# Reading a minibinder interface with a HEPN domain protein

The target is a HEPN domain protein from Ferroglobus.

Target sequence: MLAEEVERLRRRARSFLEAAEERLRAGSYDISCFLAEQAVQLYLKSVILEFSGEVPRTHSIRKLLSIMSNLLNVEFDFDRKELVFLEDAYIKARYLSSEYSEEDAKNAIATARRLMSVVDRARKEKS

Starting binder: SNVSEALAEWNRENARILSRLEARDRARRRKSGKGKGKGKDKDERAAERLRALQSIRALFLSDSQ

Predicted complex (target, then binder):
Amino acid sequence: MLAEEVERLRRRARSFLEAAEERLRAGSYDISCFLAEQAVQLYLKSVILEFSGEVPRTHSIRKLLSIMSNLLNVEFDFDRKELVFLEDAYIKARYLSSEYSEEDAKNAIATARRLMSVVDRARKEKS
Amino acid sequence: SNVSEALAEWNRENARILSRLEARDRARRRKSGKGKGKGKDKDERAAERLRALQSIRALFLSDSQ
Repeated sequence: MLAEEVERLRRRARSFLEAAEERLRAGSYDISCFLAEQAVQLYLKSVILEFSGEVPRTHSIRKLLSIMSNLLNVEFDFDRKELVFLEDAYIKARYLSSEYSEEDAKNAIATARRLMSVVDRARKEKS
Repeated sequence: SNVSEALAEWNRENARILSRLEARDRARRRKSGKGKGKGKDKDERAAERLRALQSIRALFLSDSQ
């Protein structure tokens, strides 16, 4: 039951990343950045659920990484500016105040893909 | 359960964000008025964007529980 829920959340996170890539190709860069952020947020929540049995209510990627770092006893070395950029995509979507370039969307997706890959390796090594 | 409720709340909040974005896009289309003779491509892209937003919102809501 818990394992099925965790895997379902991971599949959904990957679907959000795929949708972010599709929106990049379609020229909807604001939606692309938002979905890249959502992919990361959901993926992190799925790993925290896997190792703690709980889903944090925070939307902060940096807080989610801090929680995960403690649960997995691993230090993550992600660029703070890249993390803030993703966090801002969620905030700007809430206030309908996003204006993003193609480069912004490409960078958001690249950050999301790398972050999810690093975390996926870490969770697999601890499981 | 607490897990199901937290995820459902997260899904509803994101669906609301997308709904607001859809509404803003529709309002901006009305305010921009009719385009020149070249508005056809912009209308098609706007329609595709709205369909995509609706599809993405459905992804959030399909996981209701």

All structures and binding effects described here come from computation, and none has been measured.

## Contacts along the two binder helices

With arginine in place of Leu7, valine in place of Leu21 and valine in place of Phe60, the binder is predicted to bind much less avidly than the starting design, which serves as the template. In the template, Leu7 rests on target Leu9 and Val55, Leu21 on target Leu96, and Phe60 on target Phe16, Phe34 and Gln38. The variant has no reliable docking arrangement. Adding a charge and shrinking hydrophobic side chains could each hurt, but their effects cannot be separated.

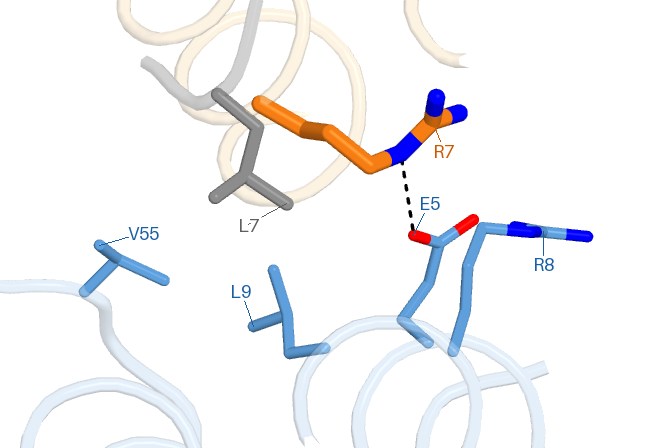
Arginine in place of Leu7 near target Glu5, Arg8, Leu9 and Val55, with the old side chain gray, the new one orange and target residues blue. Here and below, any dashes link polar atoms that lie close in one sampled model; the description keeps to bonds found in a majority of the models.

The variant with threonine in place of Ala52 seems, in the model, to bind far less strongly than the template. Ala52, on the second helix, lies against target Arg23. Threonine keeps this contact and adds a hydrogen bond, while binder Arg24 gains a salt bridge with target Asp30. These apparent gains leave the drop unexplained.

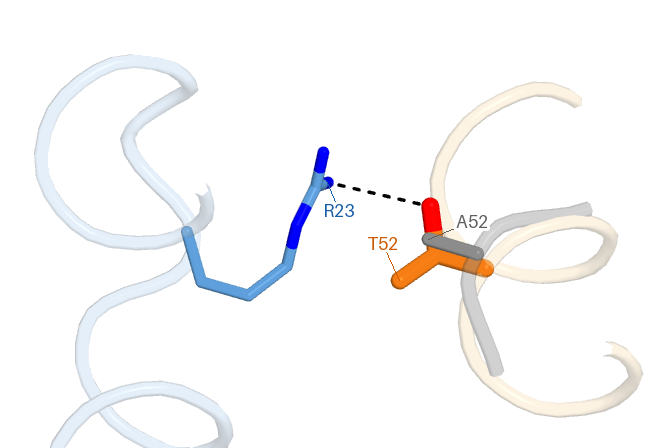
Threonine in place of Ala52, with target Arg23.

According to the structural model, alanine in place of both Leu7 and Ile17, together with isoleucine in place of Leu21, greatly decreases binding. Ala7 loses target Leu9 and Val55. Ala17 keeps target Phe34 and Arg94 but no longer reaches Tyr90 or Ala93, and Ile21 trades target Leu96 for Phe34. The combined loss of packing along the first helix is a plausible cause.

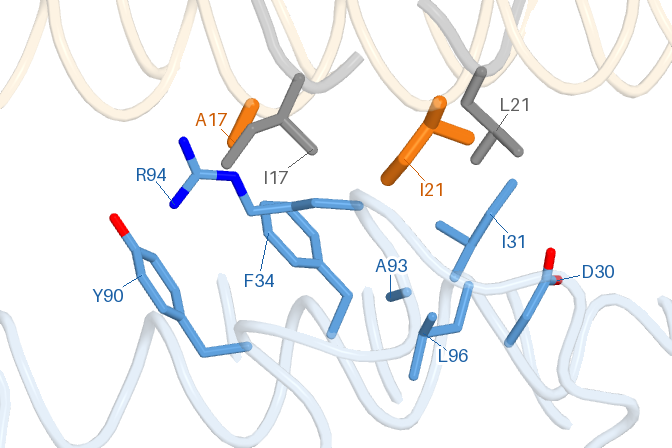
Alanine in place of Ile17 and isoleucine in place of Leu21, with target residues including Phe34, Tyr90, Arg94 and Leu96.

With glutamine in place of Leu53, the binder is expected to bind much as before, so the template stays. Leu53 touches target Ile31 from the second helix, whereas glutamine finds no lasting partner. Other contacts come and go, and this particular hydrophobic contact appears dispensable.

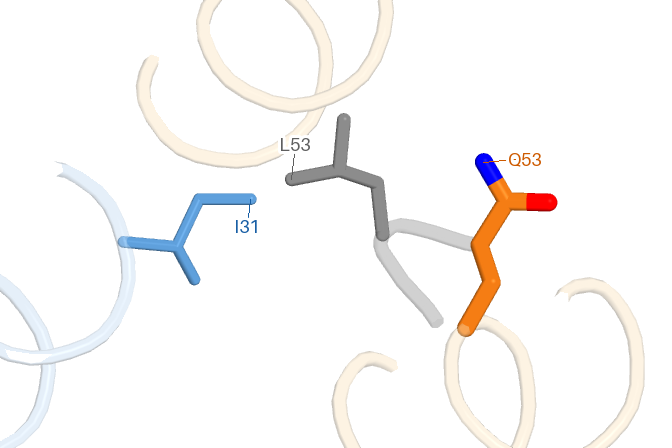
Glutamine in place of Leu53, with target Ile31.

## Around target Leu96, Arg12 and Arg23

The variant with lysine in place of Leu21 is predicted to bind less strongly than the template. Lysine gives up target Leu96 for a salt bridge with target Asp30. Binder Arg20 also loses its contact with Leu96, and binder Arg24 its hydrogen bond to that residue's backbone. The new charge pair apparently cannot repay the loosened hold on this target loop.

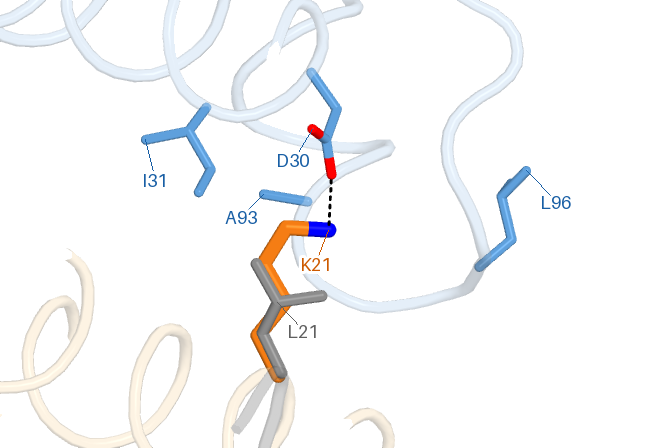
Lysine in place of Leu21, with target Asp30, Ile31, Ala93 and Leu96.

In the model, threonine in place of Leu59 decreases binding. Leu59, late in the second helix, leans on target Phe16 and hydrogen-bonds through its backbone to target Arg12. Threonine touches both residues but loses the bond. Its short side chain branches close to the backbone and suits helices less well than leucine, which may disturb the local fit.

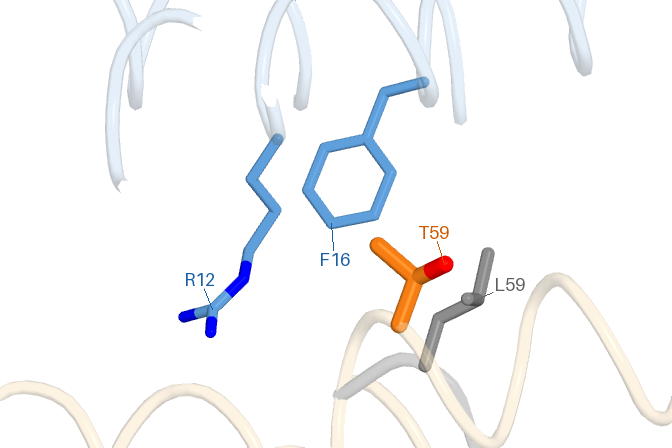
Threonine in place of Leu59, with target Arg12 and Phe16.

With phenylalanine in place of Arg24, arginine in place of Glu48 and asparagine in place of Asp63, predicted binding is much weaker. Arg24 had held target Leu96, Glu48 had paired with target Arg23, and Asp63, beyond the second helix, had paired with target Arg12. None of the replacements keeps a stable contact. Losing these polar links together probably matters, though no single change can be blamed.

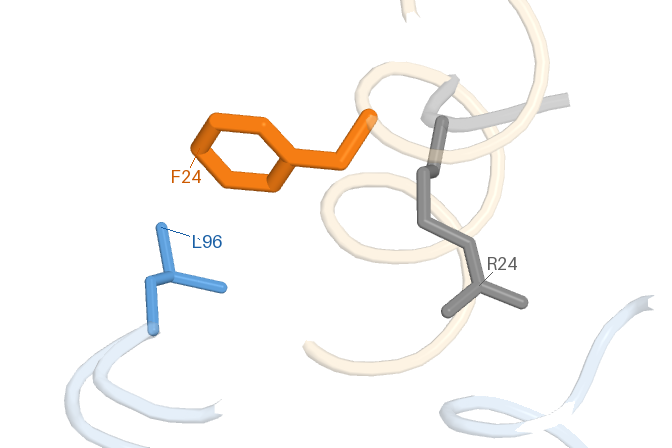
Phenylalanine in place of Arg24 near target Leu96, with the old binder superimposed on the new pose.

The variant with phenylalanine in place of both Leu7 and Leu21, plus alanine in place of Glu48, seems in the model to bind less strongly. Phe7 adds target Leu42 to the old contacts, and Phe21 leaves target Leu96 for Asp30, Ile31, Phe34 and Ala93. Meanwhile, Ala48 cannot pair with target Arg23, and binder Arg24 loses its bond to the Leu96 backbone. Broader aromatic packing apparently fails to offset the losses.

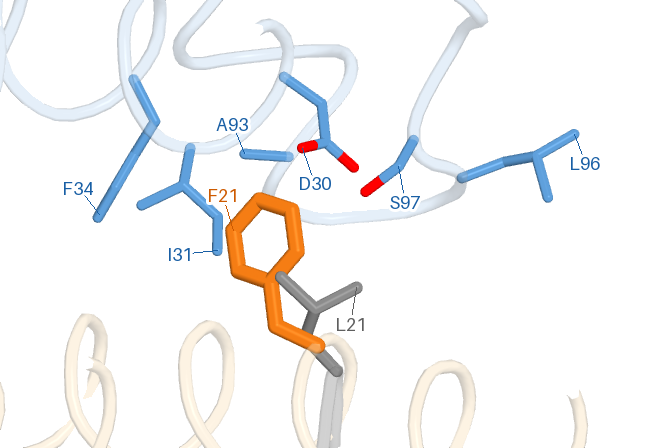
Phenylalanine in place of Leu21, with target residues including Ile31, Phe34, Ala93 and Leu96.

According to the structural model, histidine in place of Arg49 leaves binding essentially unaffected, and the change is not kept. Arg49, on the second helix, pairs with target Asp30 and touches target Ile31. Histidine instead hydrogen-bonds to target Arg23, in what appears to be an even exchange.

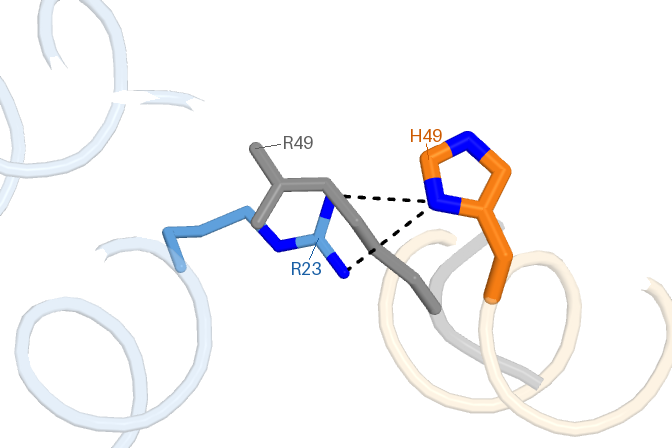
Histidine in place of Arg49 near target Arg23, with the old binder superimposed on the new pose.

## The target face bearing Phe16, Phe34 and Lys45

With glutamate in place of Leu18, the binder is predicted to bind far less avidly. Leu18, on the first helix, lies against target Phe34, and the variant cannot be placed on the target with confidence. A carboxylate is costly to bury beside an aromatic ring. That charge is a likelier culprit than the missing contact, which also disappears in variants that hold their ground.

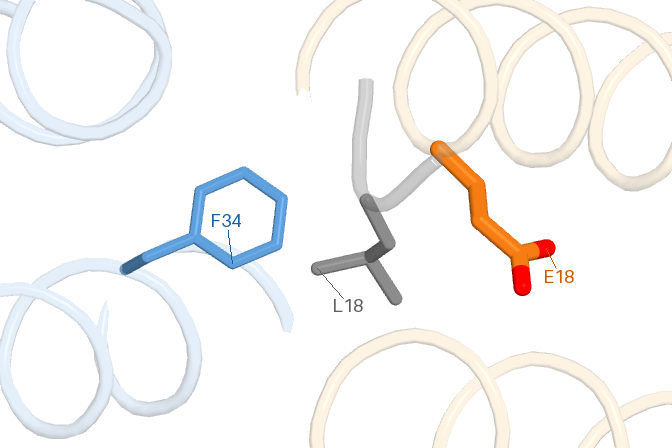
Glutamate in place of Leu18, with target Phe34.

The variant with aspartate in place of Trp10, lysine in place of Arg29 and histidine in place of Leu53 is predicted to bind more strongly, and it becomes the template. Trp10 had covered target Phe16, Gln38 and Leu42 and hydrogen-bonded to target Gln41. The much smaller aspartate forms a salt bridge with target Lys45. Lys29 hydrogen-bonds to target Ser28 and the backbone of target Ala26, where arginine had no regular partner, while His53 gives up target Ile31.

The whole binder also shifts, bringing its Asn14 and Leu21 against target Phe34, and Leu21 against target Ile31. This new seating may underlie the gain, but the credit belongs to the changes as a group.

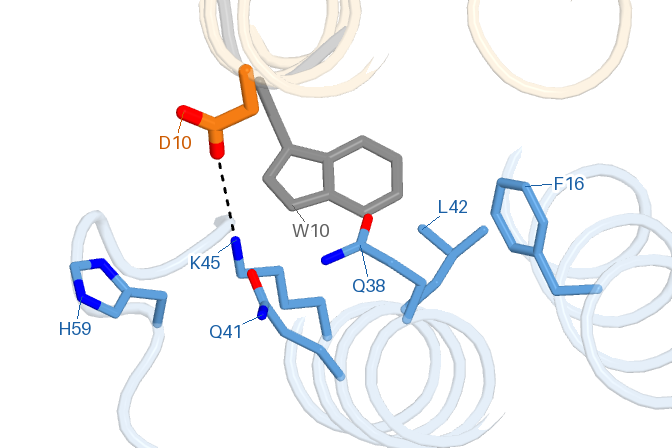
Aspartate in place of Trp10, with target Phe16, Gln38, Gln41, Leu42, Lys45 and His59.

In the model, tryptophan in place of Phe60 leaves binding about the same, so phenylalanine stays. Both side chains sit against target Phe16, Phe34, Leu35 and Gln38, and tryptophan adds a hydrogen bond to Gln38. The patch seems to accept either aromatic ring without rewarding the extra bond.

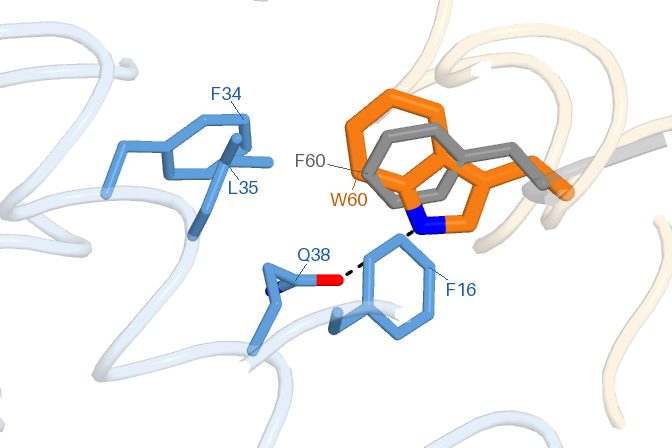
Tryptophan in place of Phe60, with target Phe16, Phe34, Leu35 and Gln38.

With tyrosine in place of Leu59, the binder is expected to bind less avidly. Tyrosine keeps target Phe16 and reaches Leu42, but loses target Ser15 and the backbone hydrogen bond to target Arg12. Its neighbour Phe60 comes away from target Phe34 and Gln38. Since threonine loses the same bond, leucine's shape may be what seats this end of the helix.

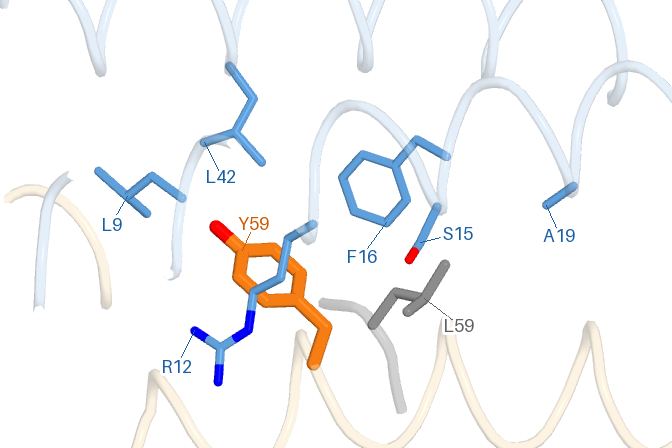
Tyrosine in place of Leu59, with target residues including Arg12, Ser15, Phe16 and Leu42.

## The second helix and the target's arginines

The variant with asparagine in place of Arg49 seems, in the model, to bind more strongly, and it becomes the template. In the shifted pose, Arg49 sits close to target Arg23, positive charge beside positive charge. Neutral asparagine hydrogen-bonds to Arg23 instead. Binder Asp63 also gains a salt bridge with target Arg8, although binder Lys29 now lies near Arg23.

Relief of repulsion at position 49 is a reasonable explanation. Histidine made a similar bond without benefit, but it replaced an arginine that still had a salt bridge to lose.

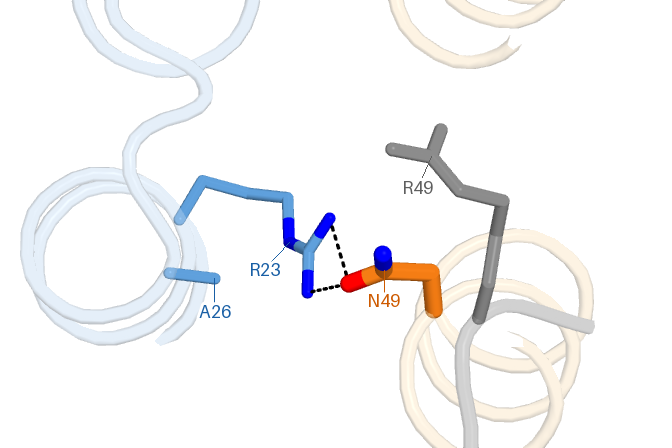
Asparagine in place of Arg49, with target Arg23 and Ala26.

According to the structural model, threonine in place of Ala52, tryptophan in place of Phe60 and glutamate in place of Ser62 together decrease binding. Thr52 presses on target Arg23, which alanine only grazes, and Trp60 again adds a bond to target Gln38. Glu62 pairs with target Arg12, where serine made little contact, but binder Asp63 loses its salt bridges to target Arg8 and Arg12. Threonine's earlier result makes it a suspect, though this variant does not isolate it.

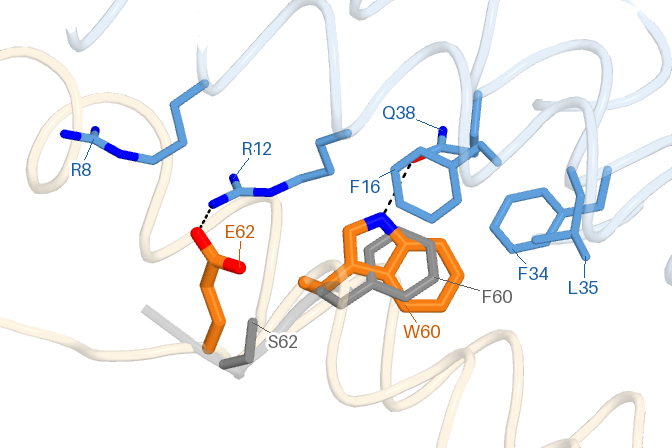
Tryptophan in place of Phe60 and glutamate in place of Ser62, with target Arg8, Arg12, Phe16, Phe34, Leu35 and Gln38.

With valine in place of Ala52, predicted binding stays much as before, and the template is retained. Valine makes fuller contact with target Glu22 and Arg23, while binder Asp63 loses target Arg8. Valine resembles threonine in shape, so branching alone is unlikely to explain threonine's results. The hydroxyl group or the differing templates may matter.

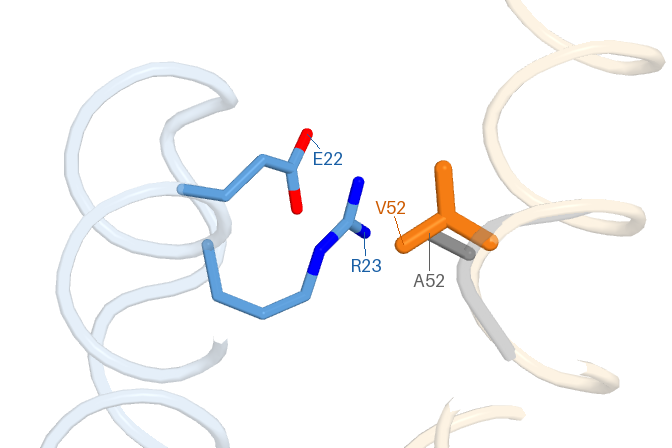
Valine in place of Ala52, with target Glu22 and Arg23.

## The first helix beside target Phe34 and Leu96

The variant with histidine in place of Leu21 is predicted to bind far less strongly. Leucine now nestles among target Ile31, Phe34, Ala93 and Leu96. Histidine keeps Ile31 and Leu96 and hydrogen-bonds to target Asp30 and the Ala93 backbone, but loses Phe34. Binder Arg24 and Asp25 also lose their bonds to target Ser98 and Ser28, respectively. As with lysine, new polar contacts seem a poor substitute for leucine's hydrophobic fit.

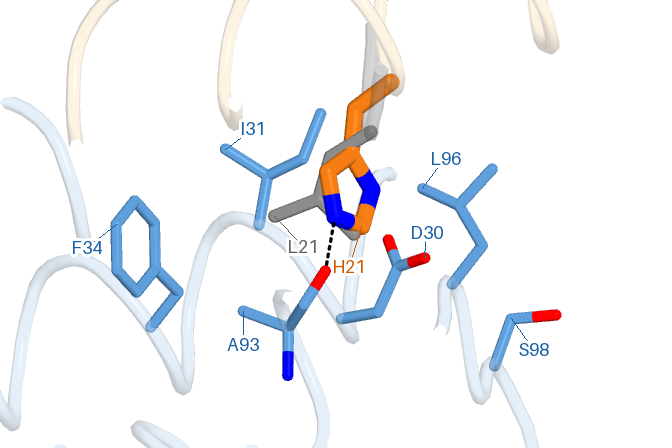
Histidine in place of Leu21, with target Asp30, Ile31, Phe34, Ala93, Leu96 and Ser98.

In the model, glycine in place of Asn14 leaves binding roughly unaffected and is not carried forward. Asparagine touches target Phe34 and hydrogen-bonds to target Gln38, while glycine only brushes them. Binder Asp63 loses its salt bridges too. New packing of binder Ala6 on target Val55 and binder Ile17 on target Tyr90 may compensate, so neither set of polar contacts looks essential.

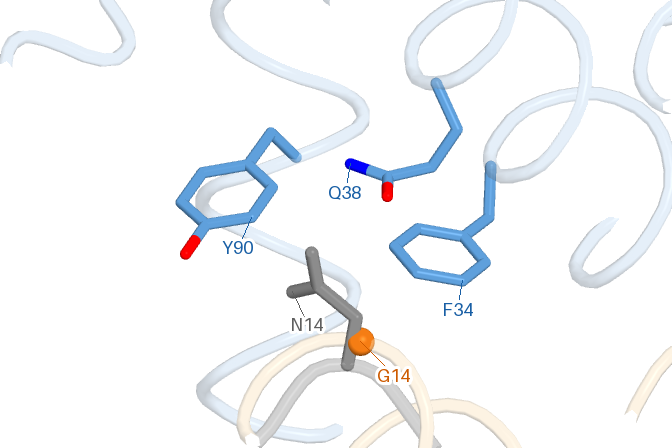
Glycine in place of Asn14, with target Phe34, Gln38 and Tyr90.

With tyrosine in place of Arg24, the binder is expected to bind about as avidly as before, so arginine stays. Arg24 pairs with target Asp30 and hydrogen-bonds to the target loop at Leu96 and Ser98. Tyrosine only skims these residues, and binder Arg28 also loses its salt bridge to Asp30. The contacts do not explain why so much can go at so little cost.

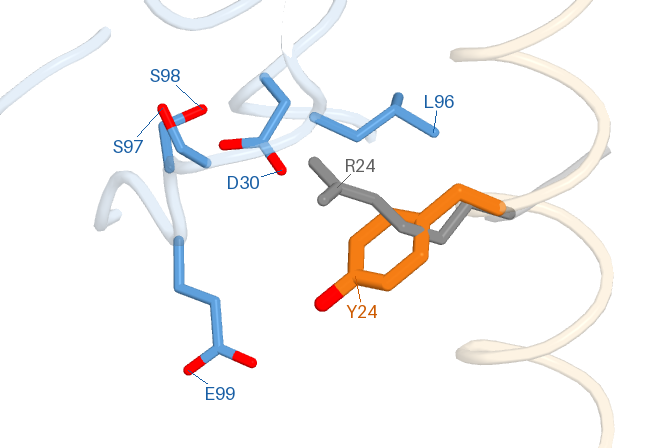
Tyrosine in place of Arg24, with target Asp30, Leu96, Ser97, Ser98 and Glu99.

## What the target asks of a binder

The best design carries aspartate in place of Trp10, lysine in place of Arg29, asparagine in place of Arg49 and histidine in place of Leu53. It is predicted to bind much more strongly than the starting design, with a confidently modelled interface.

Final binder: SNVSEALAEDNRENARILSRLEARDRARKRKSGKGKGKGKDKDERAAENLRAHQSIRALFLSDSQ

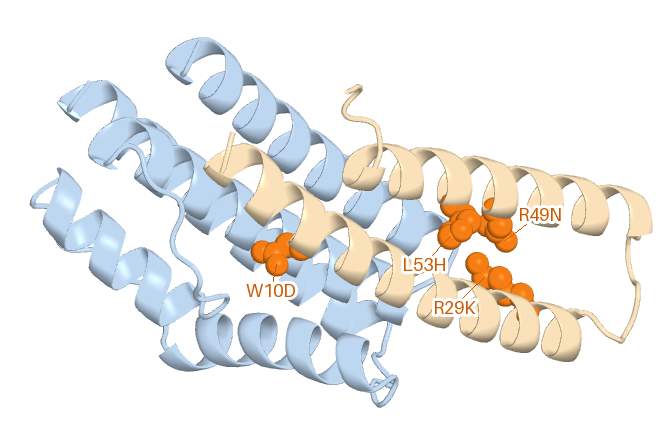
The whole final complex, with the target pale blue, the binder pale orange and side chains that differ from the start shown as orange spheres.

The predictions favor a hydrophobic centre. Binder position 21 wants leucine against target Ile31, Phe34, Ala93 and Leu96. Position 59 wants leucine beside target Phe16, with its backbone bonded to target Arg12, and position 60 takes phenylalanine or tryptophan. Binder Leu7 and Ile17 also seem worth keeping, although they were changed only in combinations.

Around this centre, the predictions favor polar residues matched to their neighbours. Binder position 49 does better with neutral asparagine than with arginine when it faces target Arg23. Asp10, paired with target Lys45, and Lys29, bonded to target Ser28, are supported only as a set with His53. Binder positions 14, 24 and 53 each tolerate a replacement that gives up contacts.

The changes to avoid in the binder, on these predictions, are lysine or histidine at 21, glutamate at 18, threonine or tyrosine at 59, and threonine at 52. An added hydrogen bond or salt bridge is no assurance of better predicted binding, especially when it comes at the expense of hydrophobic packing.